# Refining a nanobody interface on an archaeal ArsR family transcriptional regulator

The target was an ArsR family transcriptional regulator from a Nitrososphaeria archaeon.

Target sequence: MKSLMSLSRGRRKILETLAKFGEANISKIIRHTSLNYKVVNVYLKEMESLGLVKERKFGRVRMFRLYDSETLMRMLYNST

Starting nanobody, numbered sequentially along the chain: EVQLVESGGGLVQAGGSLRLSCVASGIISSNNILAWYRQPPGNERDWVATIWGSWIKYADSVKGRFTVSRDNAKNTLYLQMNSLEPEDTATYYCWDLDADIWGQGTLVTVSS

Predicted structure:
């Protein structure tokens, strides 16, 4: 059933948040998506393993960004 | 509900080419995020490539040698593998992110 559905709302919110801010830590993503930590972490791992998102660490701070923000922004906003 | 079936694996000599297919039992749209993964013998699954609509990304280890394409009319995802190396030996799987389902895999063996 899920193969015919659009990208899930939670995953879409994370991608849109990263598109909006360029780069964000998990706390910022939680605030702007209203998803809990477990969900955000699972979705970020999925998207990183797919090459959609990449993580960068500064010490203990985990920062996330879109791998190709211009192309992925077009996919996000042109998929209606 | 969606089932994914990979095919096209086999034995091929280094430098050869092979095309894998992943057929979905349900309708695939351009909004589906689909991926190829591979699992070398005795190792964990490694990401190979992702396709979302016209956006495609490859792992560095396969760039320039592998090409992903999609035929929506046939609900089929393809992986064209060229310039194969023994290190490409693995069971290849396709994966649908939103359904969180995997195919059963197709074995590719690249001999030197």
């Amino acid at each position: 059933m899920k193969s015919l559905m659009s990208l899930s709302r939670g995953r879409r919110k994370i991608l849109e948040t990263l598109a909006k801010f360029g780069e964000a830590n998990i706390s910022k993503i939680i605030r702007h998506t209203s998803l809990n930590y477990k969900v955000v972490n699972v979705y970020l791992k999925e998207m990183e393993s797919l090459g959609l998102v990449k993580e960068r660490k500064f010490g203990r701070v985990r920062m996330f960004r879109l791998y190709d923000s211009e192309t992925l922004m077009r996919m996000l906003y042109n998929s209606t | 509900e969606v089932q994914l079936v990979e095919s096209g694996g086999g034995l091929v000599q280094a430098g050869g080419s092979l095309r894998l297919s992943c057929v979905a039992s349900g309708i695939i749209s351009s909004n589906n995020i689909l991926a190829w993964y591979r699992q070398p013998p005795g190792n964990e699954r490694d990401w190979v490539a992702t396709i979302w609509g016209s956006w495609i990304k490859y792992a560095d280890s396969v760039k320039g040698r592998f090409t992903v394409s999609r035929d929506n009319a046939k609900n089929t995802l393809y992986l064209q593998m060229n310039s194969l190396e023994p290190e490409d030996t693995a069971t290849y799987y396709c994966w649908d992110l939103d359904a969180d389902i995997w195919g059963q895999g197709t074995l590719v063996t690249v001999s030197s």

The structures were predicted, and each judgement of better or worse binding was computed from scores of those predicted interfaces, not measured in an experiment.

## The CDR2 turn and the CDR3 loop

Round 1 made two edits to the starting design, the first reference: isoleucine in place of Gly53 in CDR2 and leucine in place of Ala99 in CDR3. The pair was predicted to be deleterious, so the reference stayed as it was. Gly53 had made only slight contact with the target's Met75, and Ala99 had no lasting contact. The variant's modelled pose was too uncertain to show what the new side chains did. Two larger nonpolar groups may have fitted poorly here, but the round cannot say which one mattered.

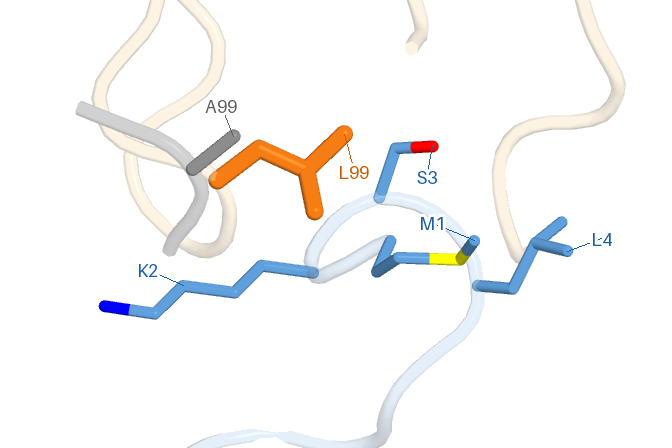
Close-up of leucine in place of Ala99, laid onto the earlier design's pose, with the old side chain gray, the new one orange and the target's Met1, Lys2, Ser3 and Leu4 blue. Here and below, any dashes link polar atoms that lie close in one sampled model; the discussion ignores those that don't recur across predictions.

Round 2 put phenylalanine in place of Thr50, in CDR2. Predicted affinity decreased, and the edit was dropped. In the reference, the side chain of Thr50 hydrogen-bonded to the backbone of the target's Leu50. Phenylalanine has no polar group in its side chain to replace that bond, which probably contributed to the loss, though the variant's own contacts could not be read reliably.

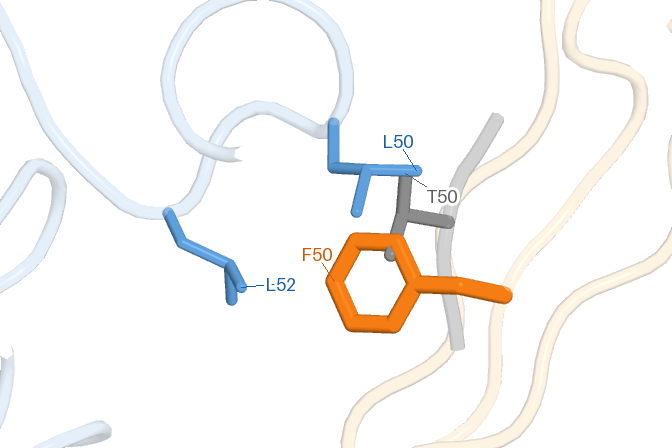
Close-up of phenylalanine in place of Thr50, with the target's Leu50 and Leu52.

Round 3 combined serine in place of Gly53 with arginine in place of Asp98, in CDR3. The variant was predicted to bind more weakly than the reference, which was kept. Gly53 again started with little more than a graze of the target's Met75, and Asp98 with equally light contact to the target's Leu7 and Ser8. Arginine reverses the charge at 98 and adds length, either of which may have been unwelcome. With no dependable pose and two edits together, the cause stayed open.

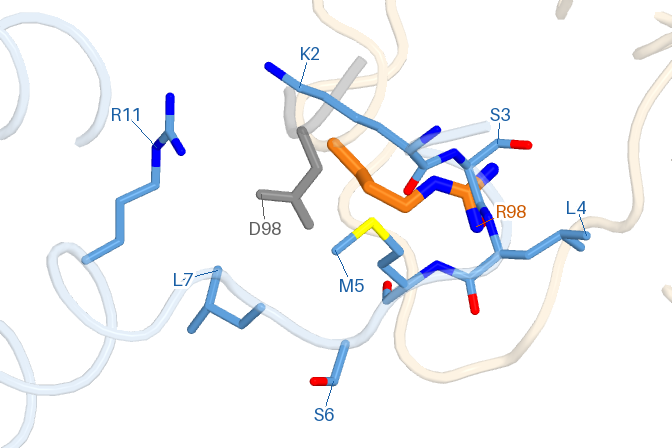
Close-up of arginine in place of Asp98, laid onto the earlier design's pose, with the target's Lys2, Ser3, Leu4, Met5, Ser6, Leu7 and Arg11.

Round 4 brought phenylalanine in place of Trp55, in CDR2, together with asparagine in place of Asp98. The predicted effect was positive, and both edits were carried into a new reference. Trp55 had rested against the target's Leu52, Thr71 and Leu72; Phe55 kept those contacts and added Tyr67 and Asp68. Asn98 gained a side-chain hydrogen bond to the backbone of the target's Met5 and touched Met5 and Ser6, while the binder's Leu97 now reached the target's Leu7. Phenylalanine preserves an aromatic ring in a smaller side chain, and asparagine removes a negative charge. Both changes could have helped, but this round did not separate them.

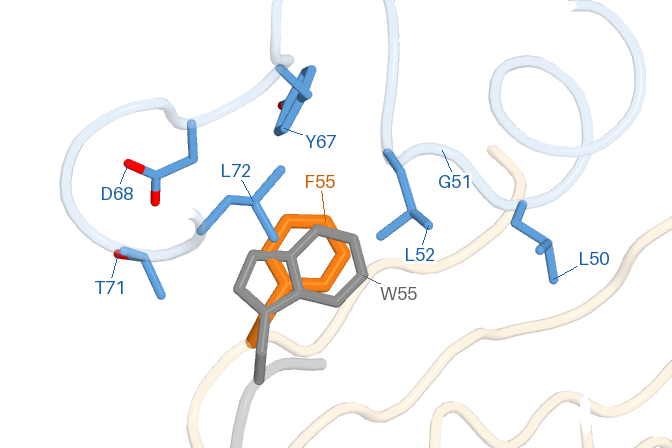
Close-up of phenylalanine in place of Trp55, with the target's Leu50, Gly51, Leu52, Tyr67, Asp68, Thr71 and Leu72.

## The centre of CDR3 and the flanking loops

Round 5 placed glutamine at Leu97, in the middle of CDR3. The predicted effect was strongly negative, and the reference stood. Leu97 had lain among the target's Leu7, Arg11, Glu46 and Leu50. Glutamine is similar in size but polar, so the likeliest reason is that it made a poorer partner for the leucines there. The variant's pose was too uncertain to confirm this.

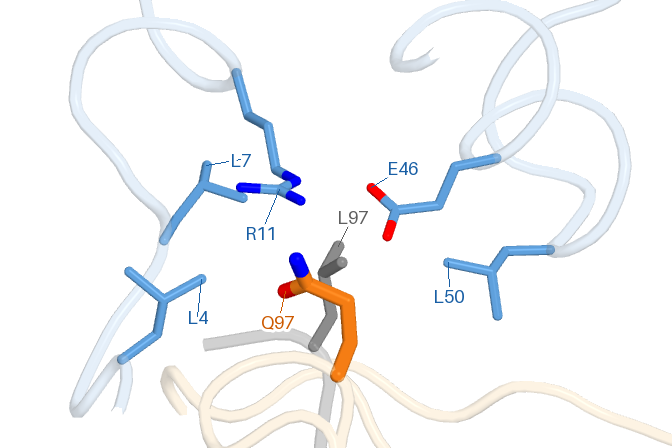
Close-up of glutamine in place of Leu97, with the target's Leu4, Leu7, Arg11, Glu46 and Leu50.

Round 6 paired leucine in place of Asn31, in CDR1, with isoleucine in place of Phe55. This variant was predicted to bind far more weakly, and neither edit was kept. Asn31 had contacted the target's Ser79, and Phe55 had covered Leu52, Tyr67, Asp68, Thr71 and Leu72. Isoleucine is nonpolar but lacks the aromatic ring, which may have cost contact on that broad surface. The share owed to residue 31 was unknown, and no trustworthy contacts were available for the variant.

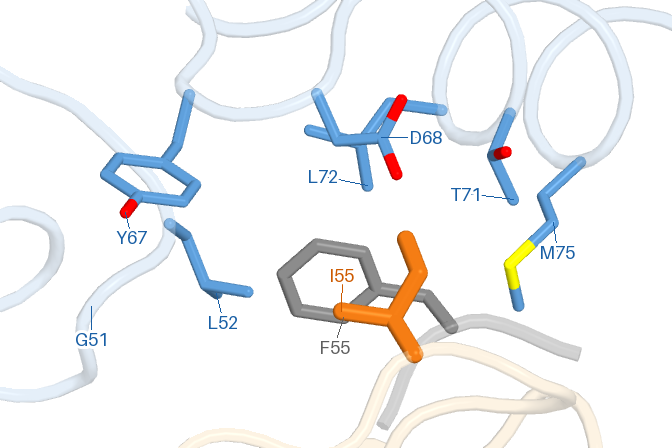
Close-up of isoleucine in place of Phe55, with the target's Gly51, Leu52, Tyr67, Asp68, Thr71, Leu72 and Met75.

Round 7 changed the same two positions, with glutamate in place of Asn31 and leucine in place of Phe55. Again the pair was predicted to be highly deleterious, and the reference was unchanged. The contacts at stake were those of the previous round: Ser79 of the target for Asn31, and the patch from Leu52 to Leu72 for Phe55. Leucine also lacks an aromatic ring, a plausible part of the loss, while glutamate added a negative charge whose effect could not be singled out.

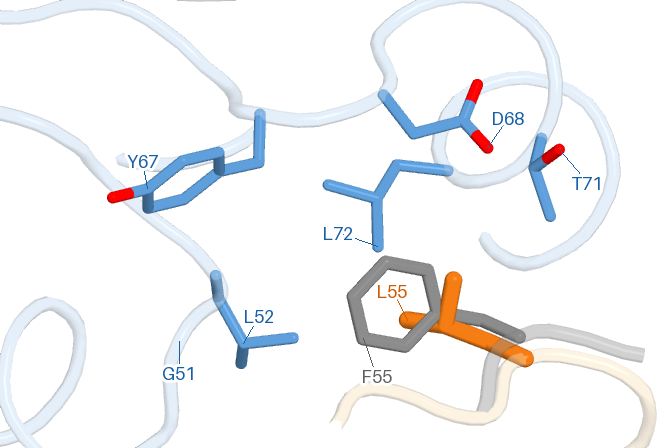
Close-up of leucine in place of Phe55, with the target's Gly51, Leu52, Tyr67, Asp68, Thr71 and Leu72.

Round 8 tested valine in place of Asn32, in CDR1. It was predicted to be deleterious and was not adopted. Asn32 had only brushed the target's Met5, whereas Val32 sat against the target's Leu4, as did the binder's Val2 and Ile28. The binder's Trp52 also gained contact with the target's Leu7. In exchange, the binder's Ile33 lost the target's Leu52, and Leu97 lost Leu7. With contacts both won and lost, the interface does not clearly explain the result.

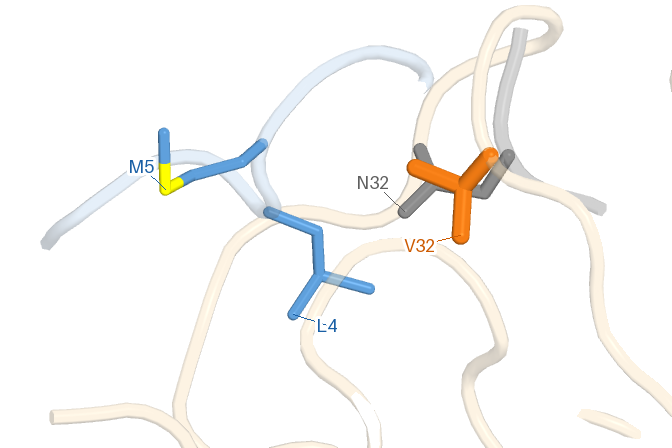
Close-up of valine in place of Asn32, with the target's Leu4 and Met5.

## The end of CDR3, the CDR2 turn and the CDR1 edge

Round 9 put glutamate in place of Asp100, near the end of CDR3. Predicted affinity increased, and the variant became the reference. Asp100 had been near the target's Glu46, which carries the same charge. Glu100 instead formed a salt bridge with the target's Arg11, although the binder's Trp95 lost its contacts with Glu46 and Leu50. The longer acidic side chain probably helped by pairing with an opposite charge.

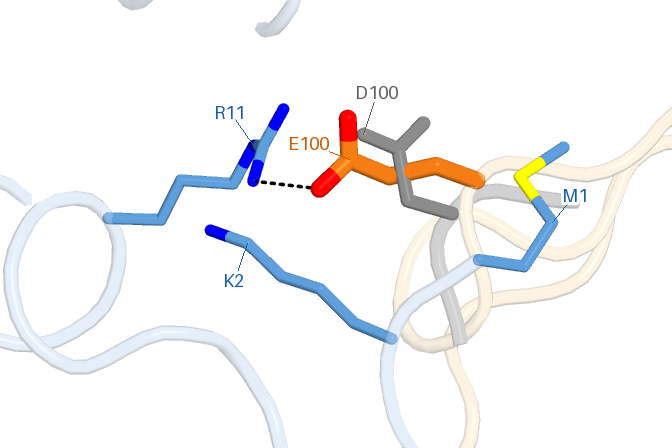
Close-up of glutamate in place of Asp100, with the target's Met1, Lys2 and Arg11.

Round 10 returned to the CDR2 turn with isoleucine in place of Gly53, this time alone. The edit was predicted to be deleterious, and glycine was retained. Ile53 made fuller contact with the target's Met75 than Gly53 had, and the binder's Phe55 gained contact with the same methionine. The contacts therefore do not account for the loss; they show only that added nonpolar contact did not guarantee a better prediction.

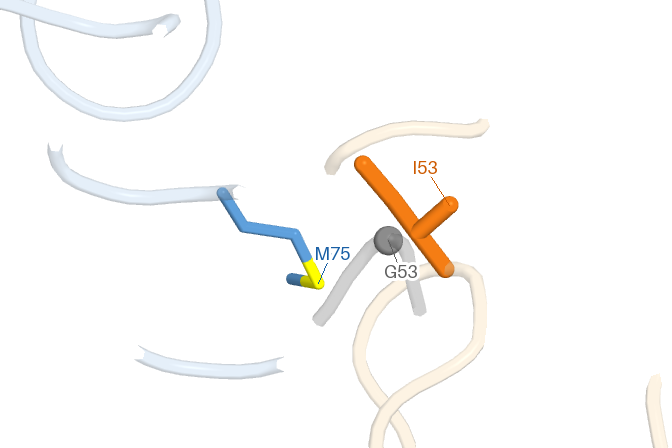
Close-up of isoleucine in place of Gly53, with the target's Met75.

Round 11 joined glutamine in place of Asn31 with methionine in place of Phe55. The variant was predicted to bind much more weakly, so the reference remained. The side chain of Asn31 had hydrogen-bonded to the backbone of the target's Ser79; Gln31 still touched Ser79 but lost that bond. Phe55 had covered Leu52, Asp68, Thr71 and Leu72, whereas Met55 kept only Thr71. Losing the aromatic ring may explain part of the fall, but the two edits were not separated.

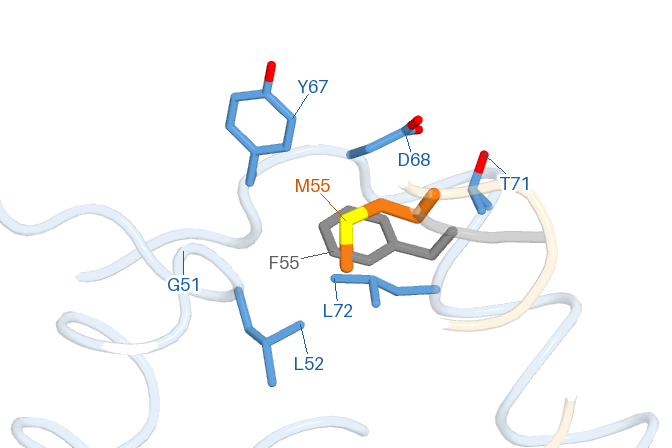
Close-up of methionine in place of Phe55, with the target's Gly51, Leu52, Tyr67, Asp68, Thr71 and Leu72.

Round 12 made a single edit, aspartate in place of Asn31. It was predicted to be roughly neutral and was not carried forward. Asp31 still touched the target's Ser79 but no longer hydrogen-bonded to its backbone. That bond therefore seems to have counted for little in the prediction.

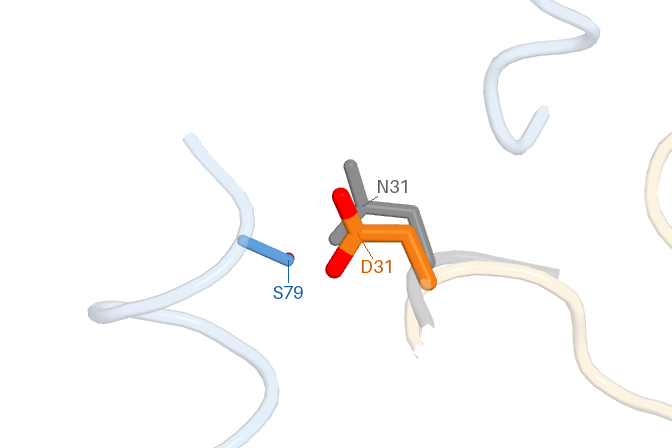
Close-up of aspartate in place of Asn31, with the target's Ser79.

Round 13 introduced asparagine in place of Ile28, at the start of CDR1. The variant was predicted to bind more tightly, and it became the new reference. Ile28 had no lasting contact with the target. At Asn28, the binder's backbone hydrogen-bonded to the backbone of the target's Ser3, and the residue also contacted Leu4, while Asn31 lost its contact with Ser79. A polar side chain may suit this edge better than isoleucine, although the new hydrogen bond does not itself involve that side chain.

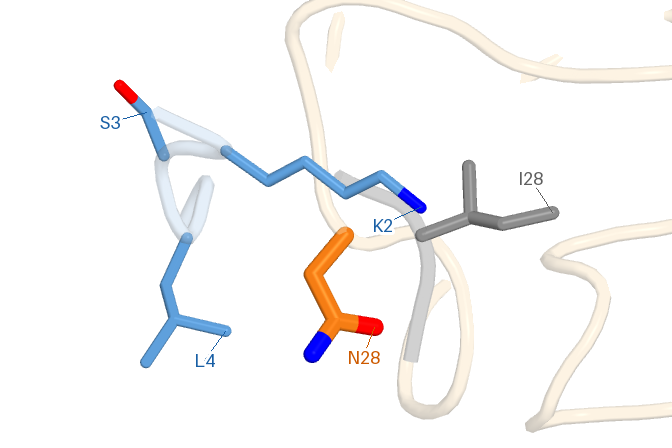
Close-up of asparagine in place of Ile28, with the target's Lys2, Ser3 and Leu4.

## CDR3 against the N-terminal segment and the first helix

Round 14 restored aspartate in place of Asn98, leaving everything else alone. The predicted effect was strongly negative, and Asn98 was kept. Its side chain had hydrogen-bonded to the backbone of the target's Met5, and it had touched Met5, Ser6 and Leu7. Asp98 merely grazed Ser8. The binder's Asn28 also lost its contacts with Ser3 and Leu4, and Ile33 lost Leu7. The neutral amide appears to suit this site better than a negative charge.

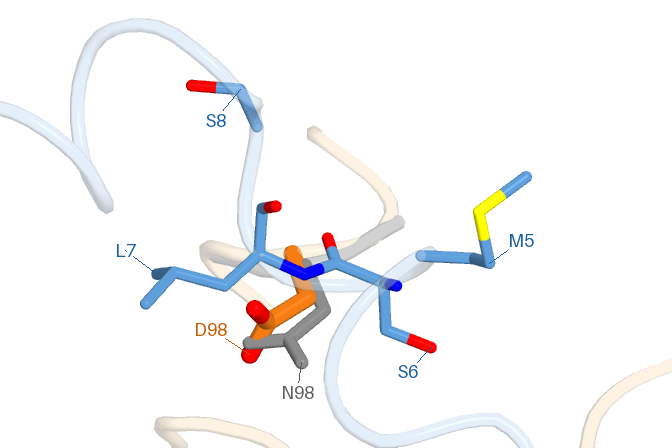
Close-up of aspartate in place of Asn98, with the target's Met5, Ser6, Leu7 and Ser8.

Round 15 put alanine in place of Glu100. Predicted affinity decreased, and glutamate stayed. Glu100 had held its salt bridge with the target's Arg11, while Ala100 made no lasting contact. Removing the charge, and with it the salt bridge, is the likely reason.

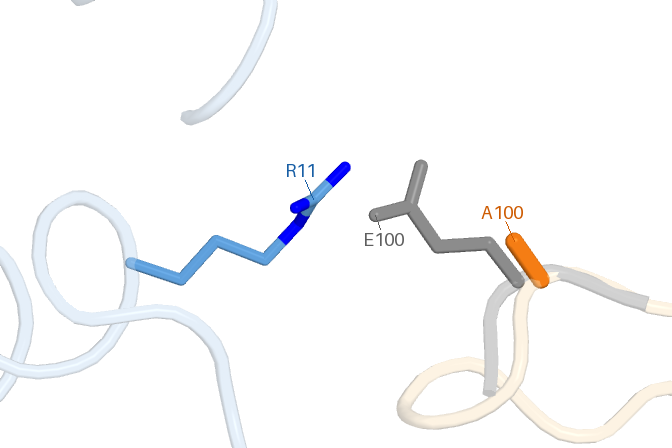
Close-up of alanine in place of Glu100, with the target's Arg11.

Round 16 combined aspartate in place of Ala35, in CDR1, with glutamate in place of Leu97. The pair was predicted to be severely deleterious, and the reference was not replaced. Ala35 had lightly touched the target's Leu50, and Leu97 had contacted Leu7, Arg11, Glu46 and Leu50. Placing negative charges beside nonpolar leucines probably hurt, but the pose was unreliable and the two contributions could not be divided.

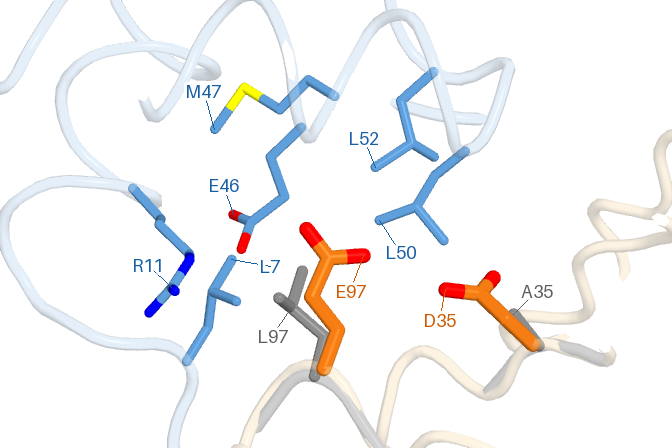
Close-up of glutamate in place of Leu97 and aspartate in place of Ala35, laid onto the earlier design's pose, with the target's Leu7, Arg11, Glu46, Met47, Leu50 and Leu52.

## The complete interface

The best design overall was the reference set in round 13. It carried Asn28, Phe55, Asn98 and Glu100, and was predicted to bind far more tightly than the starting nanobody.

Final nanobody sequence: EVQLVESGGGLVQAGGSLRLSCVASGINSSNNILAWYRQPPGNERDWVATIWGSFIKYADSVKGRFTVSRDNAKNTLYLQMNSLEPEDTATYYCWDLNAEIWGQGTLVTVSS

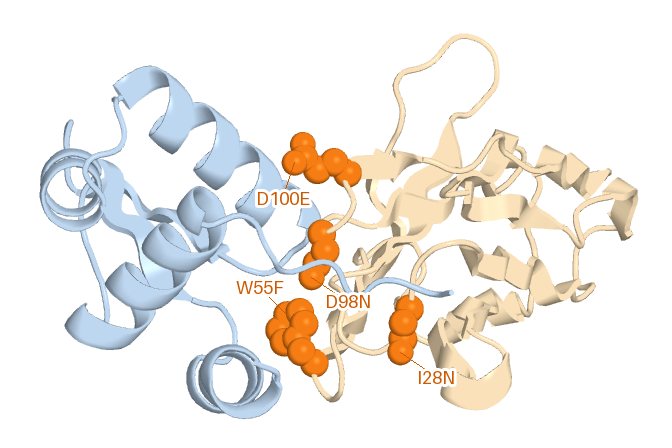
The whole final complex, with the target pale blue, the binder pale orange and the side chains that differ from the start shown as orange spheres.

## What this target wants from a binder

The predictions favored a nonpolar side chain at the centre of CDR3. Leu97 sat among the target's Leu7, Arg11, Glu46 and Leu50; glutamine alone was strongly unfavorable there, and glutamate fared badly alongside a second edit. Beside it, position 98 called for a neutral polar residue able to hydrogen-bond to the backbone of Met5. Asparagine clearly outperformed aspartate in the isolated comparison. Position 100 favored an acidic side chain long enough to reach Arg11: glutamate was preferred to both aspartate and alanine.

In CDR2, an aromatic residue at 55 appeared to suit the surface formed by Leu52, Tyr67, Asp68, Thr71 and Leu72. Isoleucine, leucine and methionine all came with large predicted losses, but always beside an edit at 31, so this lesson is less certain. Thr50, with its hydrogen bond to the backbone of Leu50, was worth keeping over phenylalanine. Gly53 was also best left alone, even though isoleucine gained contact with Met75.

In CDR1, asparagine was favored over isoleucine at 28 and over valine at 32, while asparagine and aspartate were about equal at 31. Trp52, against Leu15, Leu72, Met75 and Leu76, and the framework residues Tyr37 and Trp47, around Ser49 and Leu50, also contributed contacts in the final model, but none of them was tested by substitution. Overall, the predictions advise against polar or charged replacements for Leu97, a negative charge at 98, and adding bulk merely to gain contact.